Q: A tryptophan lies on a strand of this Mycobacterium methyltransferase, and both interface helices of a 69-residue minibinder rest against it.

Target: MPSATGCHRRRPEGSSKTWVSASAARQALYLEFGVFDGGSMRWWSQHLPHTEARLIGFDTFEGLPQDWRPGLGAGHFAVGGEPPKIDDARVSFVVGWFDDSLPKFEIPEHDQLIINVDCDVYSSAATVLSWAEPFLKPGTLIYFDEFPDRDHEMRAFKELMARSPREFRPLATARGHHWLFEVVK

Starting binder: MSDDEEDYADLIELLFEMALKSYKRNDDKDDKEKKKKILKEYKKLAKEVAGDNEKLKKLVNKKEKKLFF

The two are predicted to dock like this:
């Protein structure tokens, strides 16, 4: 695993996703927390090259406007909460609130872990990062979508940094909002 | 400082904290040039965060000076 040396290009032209997908390991595991309409999941499906890769998206899929009761558990559905359709056998979805779904989830075998944290709120981001902590190894990649919110994703990440023996290095950003970090120790 | 500026200021502070941790964990004698390269990369990211905001640009300069001891 050349993951510790995989950050030799810190500012790739275009997006860091192109660099990451081109250098992805044979058994890359891409986990996305916050799927929404599936745009990001679809992009990764089209760009991760290996048949042994796995892409798993986690969401309640209850983002329809007529759902008046946000924050309800995984057992509550508004009509129409279905995962996006992506024509790729490597792609699957886990439906439900992270507090409910993650304790039941058995992480697949992998030789590289790529985590996309797209959870706008602190409690969701904190839950994801706490769950992921035992799986973090040198070479693990972590994306954040709205990172500079001091009360939400950035807070959750700072708390992880404070308690974890791992060292994290920023690899790339899109105008200070979208961030990619690598676990380097 | 506005709420957005405070968010970006905190992010700049975090970047330099990460740079300092990387500095301290490297005991290799040949790492002096590597450390300069890493710090240059962190400064570049911090400048991107700061953009044209004069208060944030001053913060980046202040943190950089603190790291070059």
């Amino acid at each position: 695993m050349p993951s510790a040396t995989g950050c030799h290009r810190r500012r790739p032209e275009g997006s860091s996703k192109t660099w990451v997908s081109a250098s992805a390991a044979r058994q890359a595991l891409y986990l996305e927390f916050g799927v929404f309409d599936g745009g990001s999941m679809r992009w990764w499906s089209q760009h991760l090259p290996h048949t042994e890769a796995r892409l798993i998206g986690f969401d309640t899929f209850e983002g329809l406007p007529q759902d008046w009761r946000p924050g309800l558990g995984a057992g509550h559905f508004a009509v129409g909460g279905e995962p996006p359709k992506i024509d790729d056998a490597r792609v699957s979805f886990v439906v439900g609130w992270f507090d409910d779904s993650l304790p039941k989830f058995e992480i697949p075998e992998h030789d590289q872990l790529i985590i996309n944290v797209d959870c706008d709120v602190y409690s969701s981001a904190a839950t994801v990062l706490s769950w992921a902590e035992p799986f973090l190894k040198p070479g693990t990649l972590i994306y954040f979508d709205e990172f500079p919110d001091r009360d939400h994703e950035m807070r959750a990440f700072k708390e992880l940094m404070a308690r974890s023996p791992r060292e994290f290095r920023p690899l790339a950003t899109a105008r200070g909002h979208h961030w990619l970090f690598e676990v380097v120790k | 400082m506005s709420d957005d500026e405070e968010d970006y200021a905190d992010l700049i502070e975090l970047l330099f904290e990460m740079a300092l941790k990387s500095y301290k964990r490297n005991d290799d004698k040949d790492d002096k040039e590597k450390k300069k390269k890493i710090l240059k990369e962190y400064k570049k990211l911090a400048k991107e965060v700061a953009g044209d905001n004069e208060k944030l640009k001053k913060l980046v300069n202040k943190k950089e000076k603190k790291l070059f001891f």

How should I read the comparisons?

A: Every structure and effect on binding here is computed, not measured. Each variant is built on the incumbent, the best design so far, and compared with it. Residues numbered above 100, like that tryptophan, Trp179, are the target's; the others named are the binder's.

Q: Take L11K, I38S and Y42W. Leu11, in helix 1, touches Phe147, Met154 and Trp179. In helix 2, Tyr42 touches Pro170 and Ile38 has no steady partner. I claim this variant beats the incumbent. Agree?

A: Disagree; it is predicted to bind worse. Lys11 keeps only Trp179, and Trp42 leaves Pro170. A charge probably suits that hydrophobic patch poorly, though the changes share the blame.

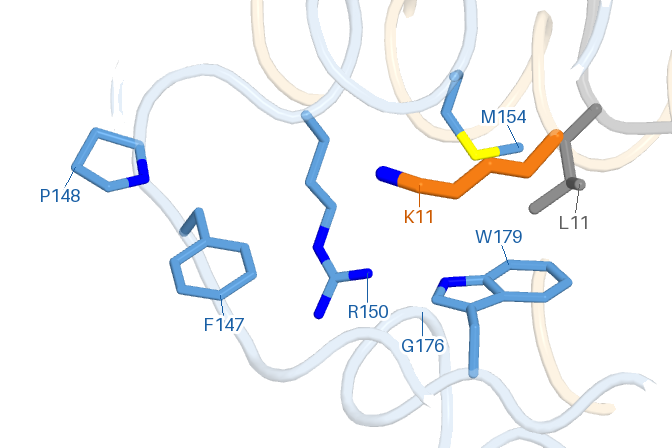
L11K beside the target's Phe147, Met154 and Trp179, with the old side chain gray, the new one orange and target residues blue. In every panel, a dashed line is a polar contact in that particular model; the text goes by what most predictions agree on, which may be fewer bonds.

Q: Consider L14F, L15F and R25K, all in helix 1. Leu14 touches Phe147, Met154, Lys158 and Met161; Leu15 touches Pro170 and Trp179; Arg25 forms a salt bridge with Glu167. Should these go into affinity maturation?

A: No; they seem to undermine predicted binding badly. Both rings reach Phe181, while Lys25 loses the bridge. Crowding, the lost charge pair or both could be responsible.

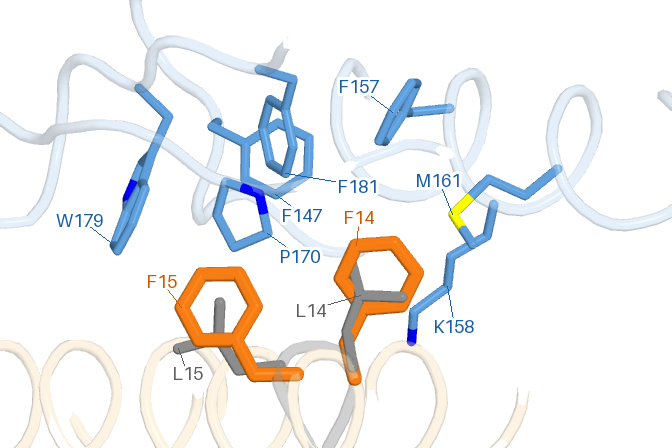
L14F and L15F among Phe147, Met161, Trp179 and Phe181.

Q: Asp7 lies by Pro148 and Asp149 and hydrogen-bonds to Arg150's backbone. Met18 touches Met161, Phe168, Arg169, Pro170 and Phe181. Glu48, in helix 2, meets Thr173, Arg175's backbone and a further target arginine. With D7L, M18F and E48V, would binding suffer?

A: No, it is expected to hold steady. Phe18 covers much the same patch, Leu7 gains Met154, and Val48 rests on Thr173 and Arg175. New packing may offset the lost polar bonds. The incumbent stays.

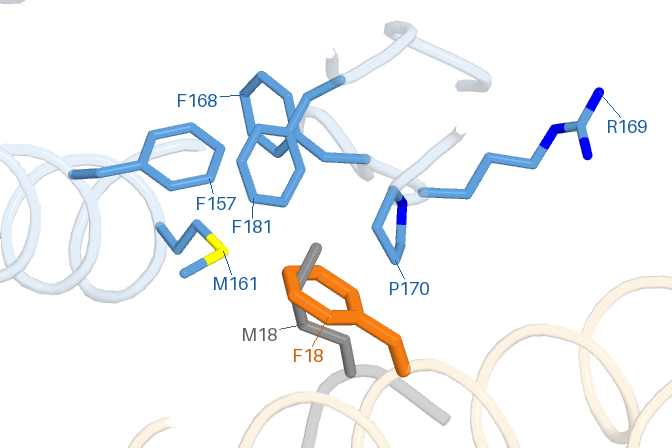
M18F with Met161, Phe168, Pro170 and Phe181.

Q: Tyr8 touches Pro148 and hydrogen-bonds to His177, and Asp10 pairs with Arg150. What is the expected affinity change for Y8F with D10E?

A: An increase, so both carry forward. Phe8 sits against Pro148, Gly176 and His177. Glu10 still touches Arg150, adds Met154 and makes its salt bridge with Lys158, a reach its extra methylene plausibly allows.

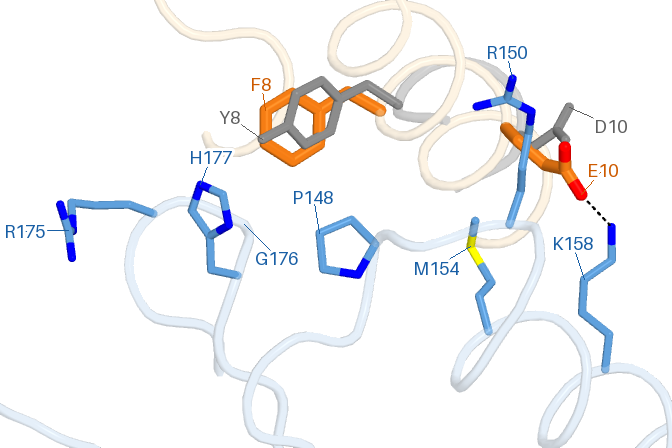
Y8F and D10E near Pro148, Arg150, Lys158 and His177.

Q: Now E10L, L11K and M18I. Glu10 bridges to Lys158, Leu11 sits on the Phe147 patch, and Met18 spans Met161 to Phe181. Claim: this is the better binder. Agree or disagree?

A: Disagree; it is modelled as far worse. Leu10 keeps only Met154, and Ile18 loses Phe168 and Phe181. Lys11 hydrogen-bonds to the backbones of Phe147 and Gly176, which may not repay burying its charge.

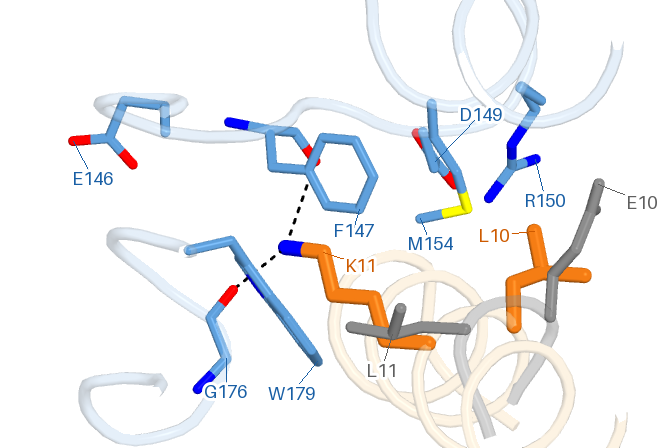
L11K and E10L by Phe147, Arg150, Met154 and Trp179.

Q: Phe8 lies on Pro148, Gly176 and His177; Glu41, in helix 2, pairs with Arg169; terminal Phe69 has no steady contact. Do F8Y, E41H and F69Q belong in a maturation round?

A: They are optional; predicted binding seems unaffected, and the incumbent stands. Tyr8 regains its bond to His177, and His41 swaps the salt bridge for a hydrogen bond to Pro170's backbone. Either ring appears acceptable at position 8, hinting that D10E drove the earlier gain.

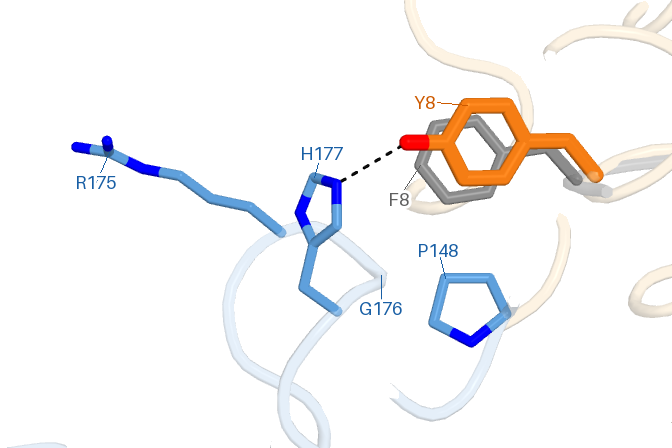
F8Y next to Pro148, Gly176 and His177.

Q: Glu6 pairs with Arg150, Leu11 touches Phe147, Met154 and Trp179, and Phe69 remains free of the target. If E6K, L11V and F69Q were made, would binding suffer?

A: No, it is predicted to improve, and this becomes the incumbent. Val11 keeps leucine's partners and adds Pro148, so a compact side chain may seat the helix better. Lys6 lies against Arg150 despite their like charges, and Gln69 makes no steady contact. No single change can be credited.

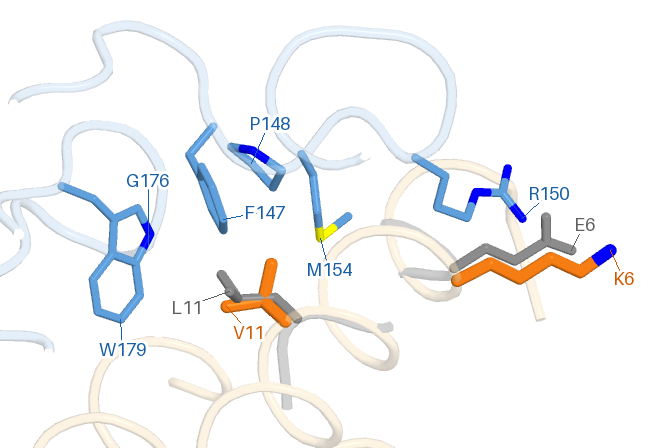
L11V and E6K with Phe147, Pro148, Arg150 and Trp179.

Q: Asp3 pairs with Arg150, while Ser22 in helix 1 and Lys55 in helix 3 currently have no steady target contact. What should D3E, S22A and K55I do to affinity?

A: The prediction is an increase, and all three are kept. Glu3 retains the salt bridge, and Ala22 and Ile55 gain no partners, so contacts don't explain it. Glutamate and alanine do favor helices more than the residues they replace.

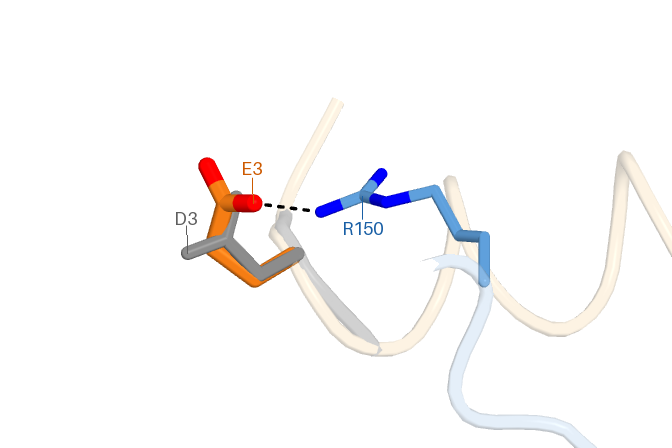
D3E beside Arg150.

Q: Try F8L, Y42R and L45M. Phe8 covers Pro148, Gly176 and His177; in helix 2, Tyr42 touches Pro170, and Leu45 touches Pro170 and Trp179. I say this outbinds the incumbent. Do you agree?

A: No; computed binding is much worse. Leu8 keeps only Pro148. Arg42 stays on Pro170, and Met45 adds Leu171 and Ala172. Losing the ring at position 8 may matter, as may bringing a positive charge toward the Arg169 strand.

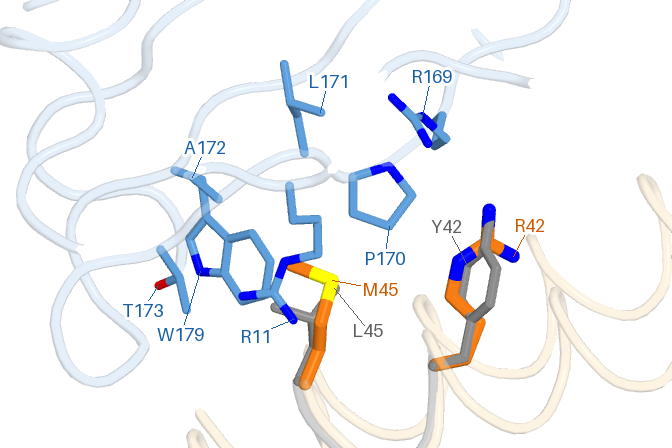
L45M and Y42R near Arg169, Pro170, Ala172 and Trp179.

Q: Glu3 pairs with Arg150, Glu41 pairs with Arg169, and Glu48 meets Thr173 and Arg175's backbone. Should maturation include E3D, E41D and E48M?

A: No; they appear to weaken modelled binding. Asp3 keeps its bridge, but Asp41 seems too short for Arg169, and Met48 only grazes Thr173. Histidine at 41 and valine at 48 were tolerated in variants where they found other contacts, which these replacements don't.

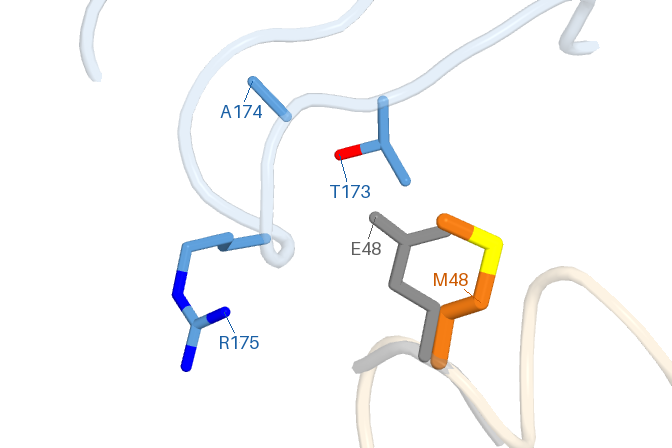
E48M by Thr173, Ala174 and Arg175.

Q: Would binding suffer under F8W, E10L and E48A? Phe8 sits on the Gly176 loop, Glu10 touches Arg150, Met154 and Lys158, and Glu48 lies against Thr173 and Arg175.

A: Yes, severely, by prediction. Trp8 has the same partners as phenylalanine, but Leu10 holds only Met154 and Ala48 loses touch. The missing polar contacts are likely culprits, although the larger ring isn't cleared.

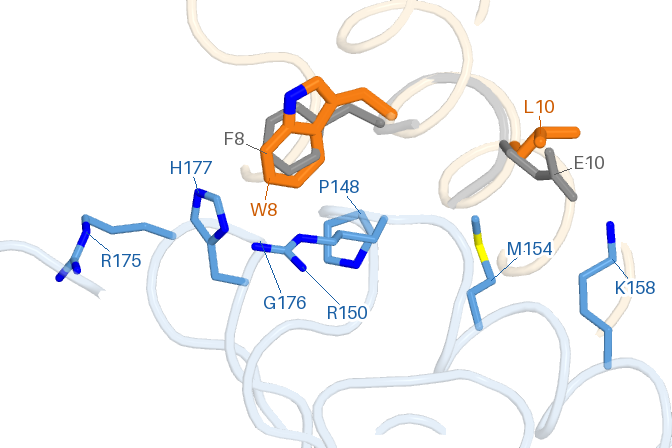
F8W and E10L with Pro148, Met154, Lys158 and His177.

Q: Lys6 rests on Arg150, Glu10 bridges to Lys158, and Val11 lies among Phe147, Pro148, Met154 and Trp179. What affinity change is expected from K6Q, E10M and V11Y?

A: A large predicted decrease. Gln6 hydrogen-bonds to Arg150 and Tyr11 to Pro148's backbone, yet Met10 cannot pair with Lys158, and both Glu3 and Asp7 lose bonds to Arg150. The bulky ring may shift the start of the helix.

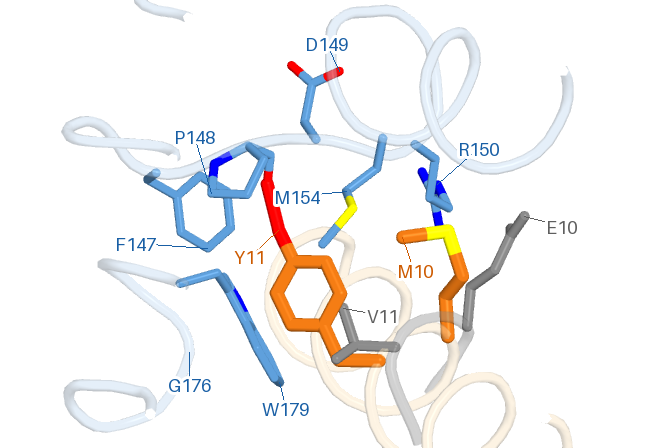
V11Y and E10M among Phe147, Pro148, Arg150 and Met154.

Q: Arg25 pairs with Glu167 and touches Val184, Glu41 pairs with Arg169, and Tyr42 rests on Pro170. Claim: R25I, E41M and Y42N make a better binder. Agree?

A: Disagree; the prediction is weaker binding. Asn42 still meets Pro170, but Ile25 and Met41 only brush the target. Losing both salt bridges along this strand is a plausible cause.

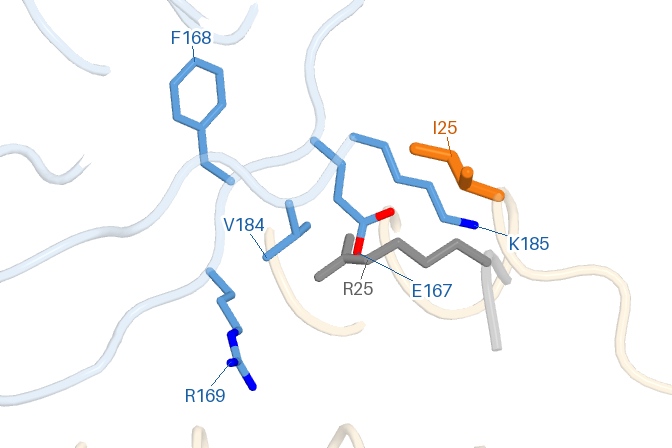
R25I near Glu167, Val184 and Lys185.

Q: Val11 occupies the Phe147 and Trp179 patch, Lys21 just skims Met161 and Glu167, and Asn26, in a loop, has no steady partner. Should V11F, K21N and N26F go forward for maturation?

A: No; they seem to damage predicted binding heavily. Asn21 and Phe26 engage the target no more than before, which points toward Phe11. It reaches Phe181, but Phe8 slips off Gly176, suggesting too much bulk, as with tyrosine.

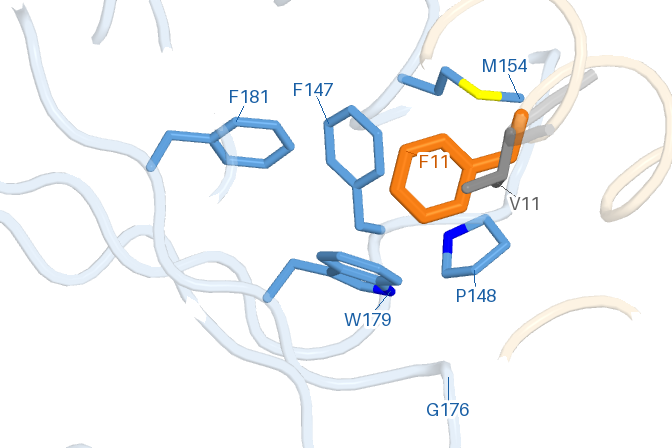
V11F against Phe147, Met154, Trp179 and Phe181.

Q: Asp7 holds Arg150 by a salt bridge and a backbone hydrogen bond, Glu10 pairs with Lys158, and Glu48 bonds to Arg175's backbone. If D7Y, E10A and E48R were made, would binding suffer?

A: Yes, it is expected to. Tyr7 merely leans on Pro148 and Arg150, Ala10 on Met154, and Arg48 on Thr173. Glu3's bridge goes too. Stripping acids from a face that meets basic residues probably explains the loss.

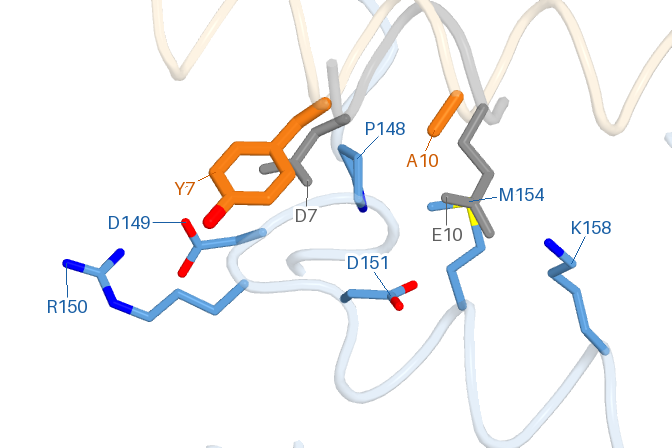
D7Y and E10A by Pro148, Arg150, Met154 and Lys158.

Q: Which design is best overall?

A: The one carrying D3E, E6K, Y8F, D10E, L11V, S22A, K55I and F69Q. It is predicted to bind far better than the start, with a confidently modelled interface.

Final binder: MSEDEKDFAEVIELLFEMALKAYKRNDDKDDKEKKKKILKEYKKLAKEVAGDNEILKKLVNKKEKKLFQ

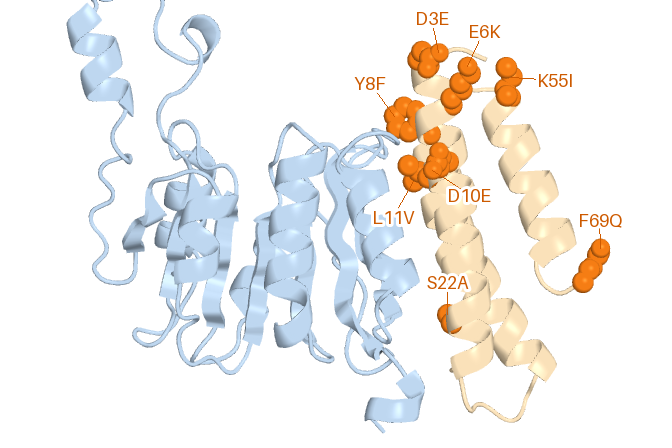
The final complex, with the target pale blue, the binder pale orange and side chains that differ from the start as orange spheres.

Q: What does this target want from a binder?

A: The predictions favor a closely fitted hydrophobic core with charged edges, though changes came in groups, so each preference is an inference. Position 11 does best with a compact nonpolar residue, valine, against Phe147 and Trp179. Leu14, Leu15 and methionine or phenylalanine at 18 extend that core toward Met161 and Pro170, joined by Tyr42, Leu45 and Val49 from helix 2. Position 8 suits phenylalanine or tyrosine by His177.

At the edges, the predictions favor acids at 3 and 7 for Arg150, glutamate at 10 for Lys158, and arginine at 25 for Glu167. Glutamates at 41 and 48 fit but seem more replaceable. They disfavor lysine or aromatic rings at 11, nonpolar residues at 10, and enlarging both 14 and 15, even where a larger side chain touches more of the target.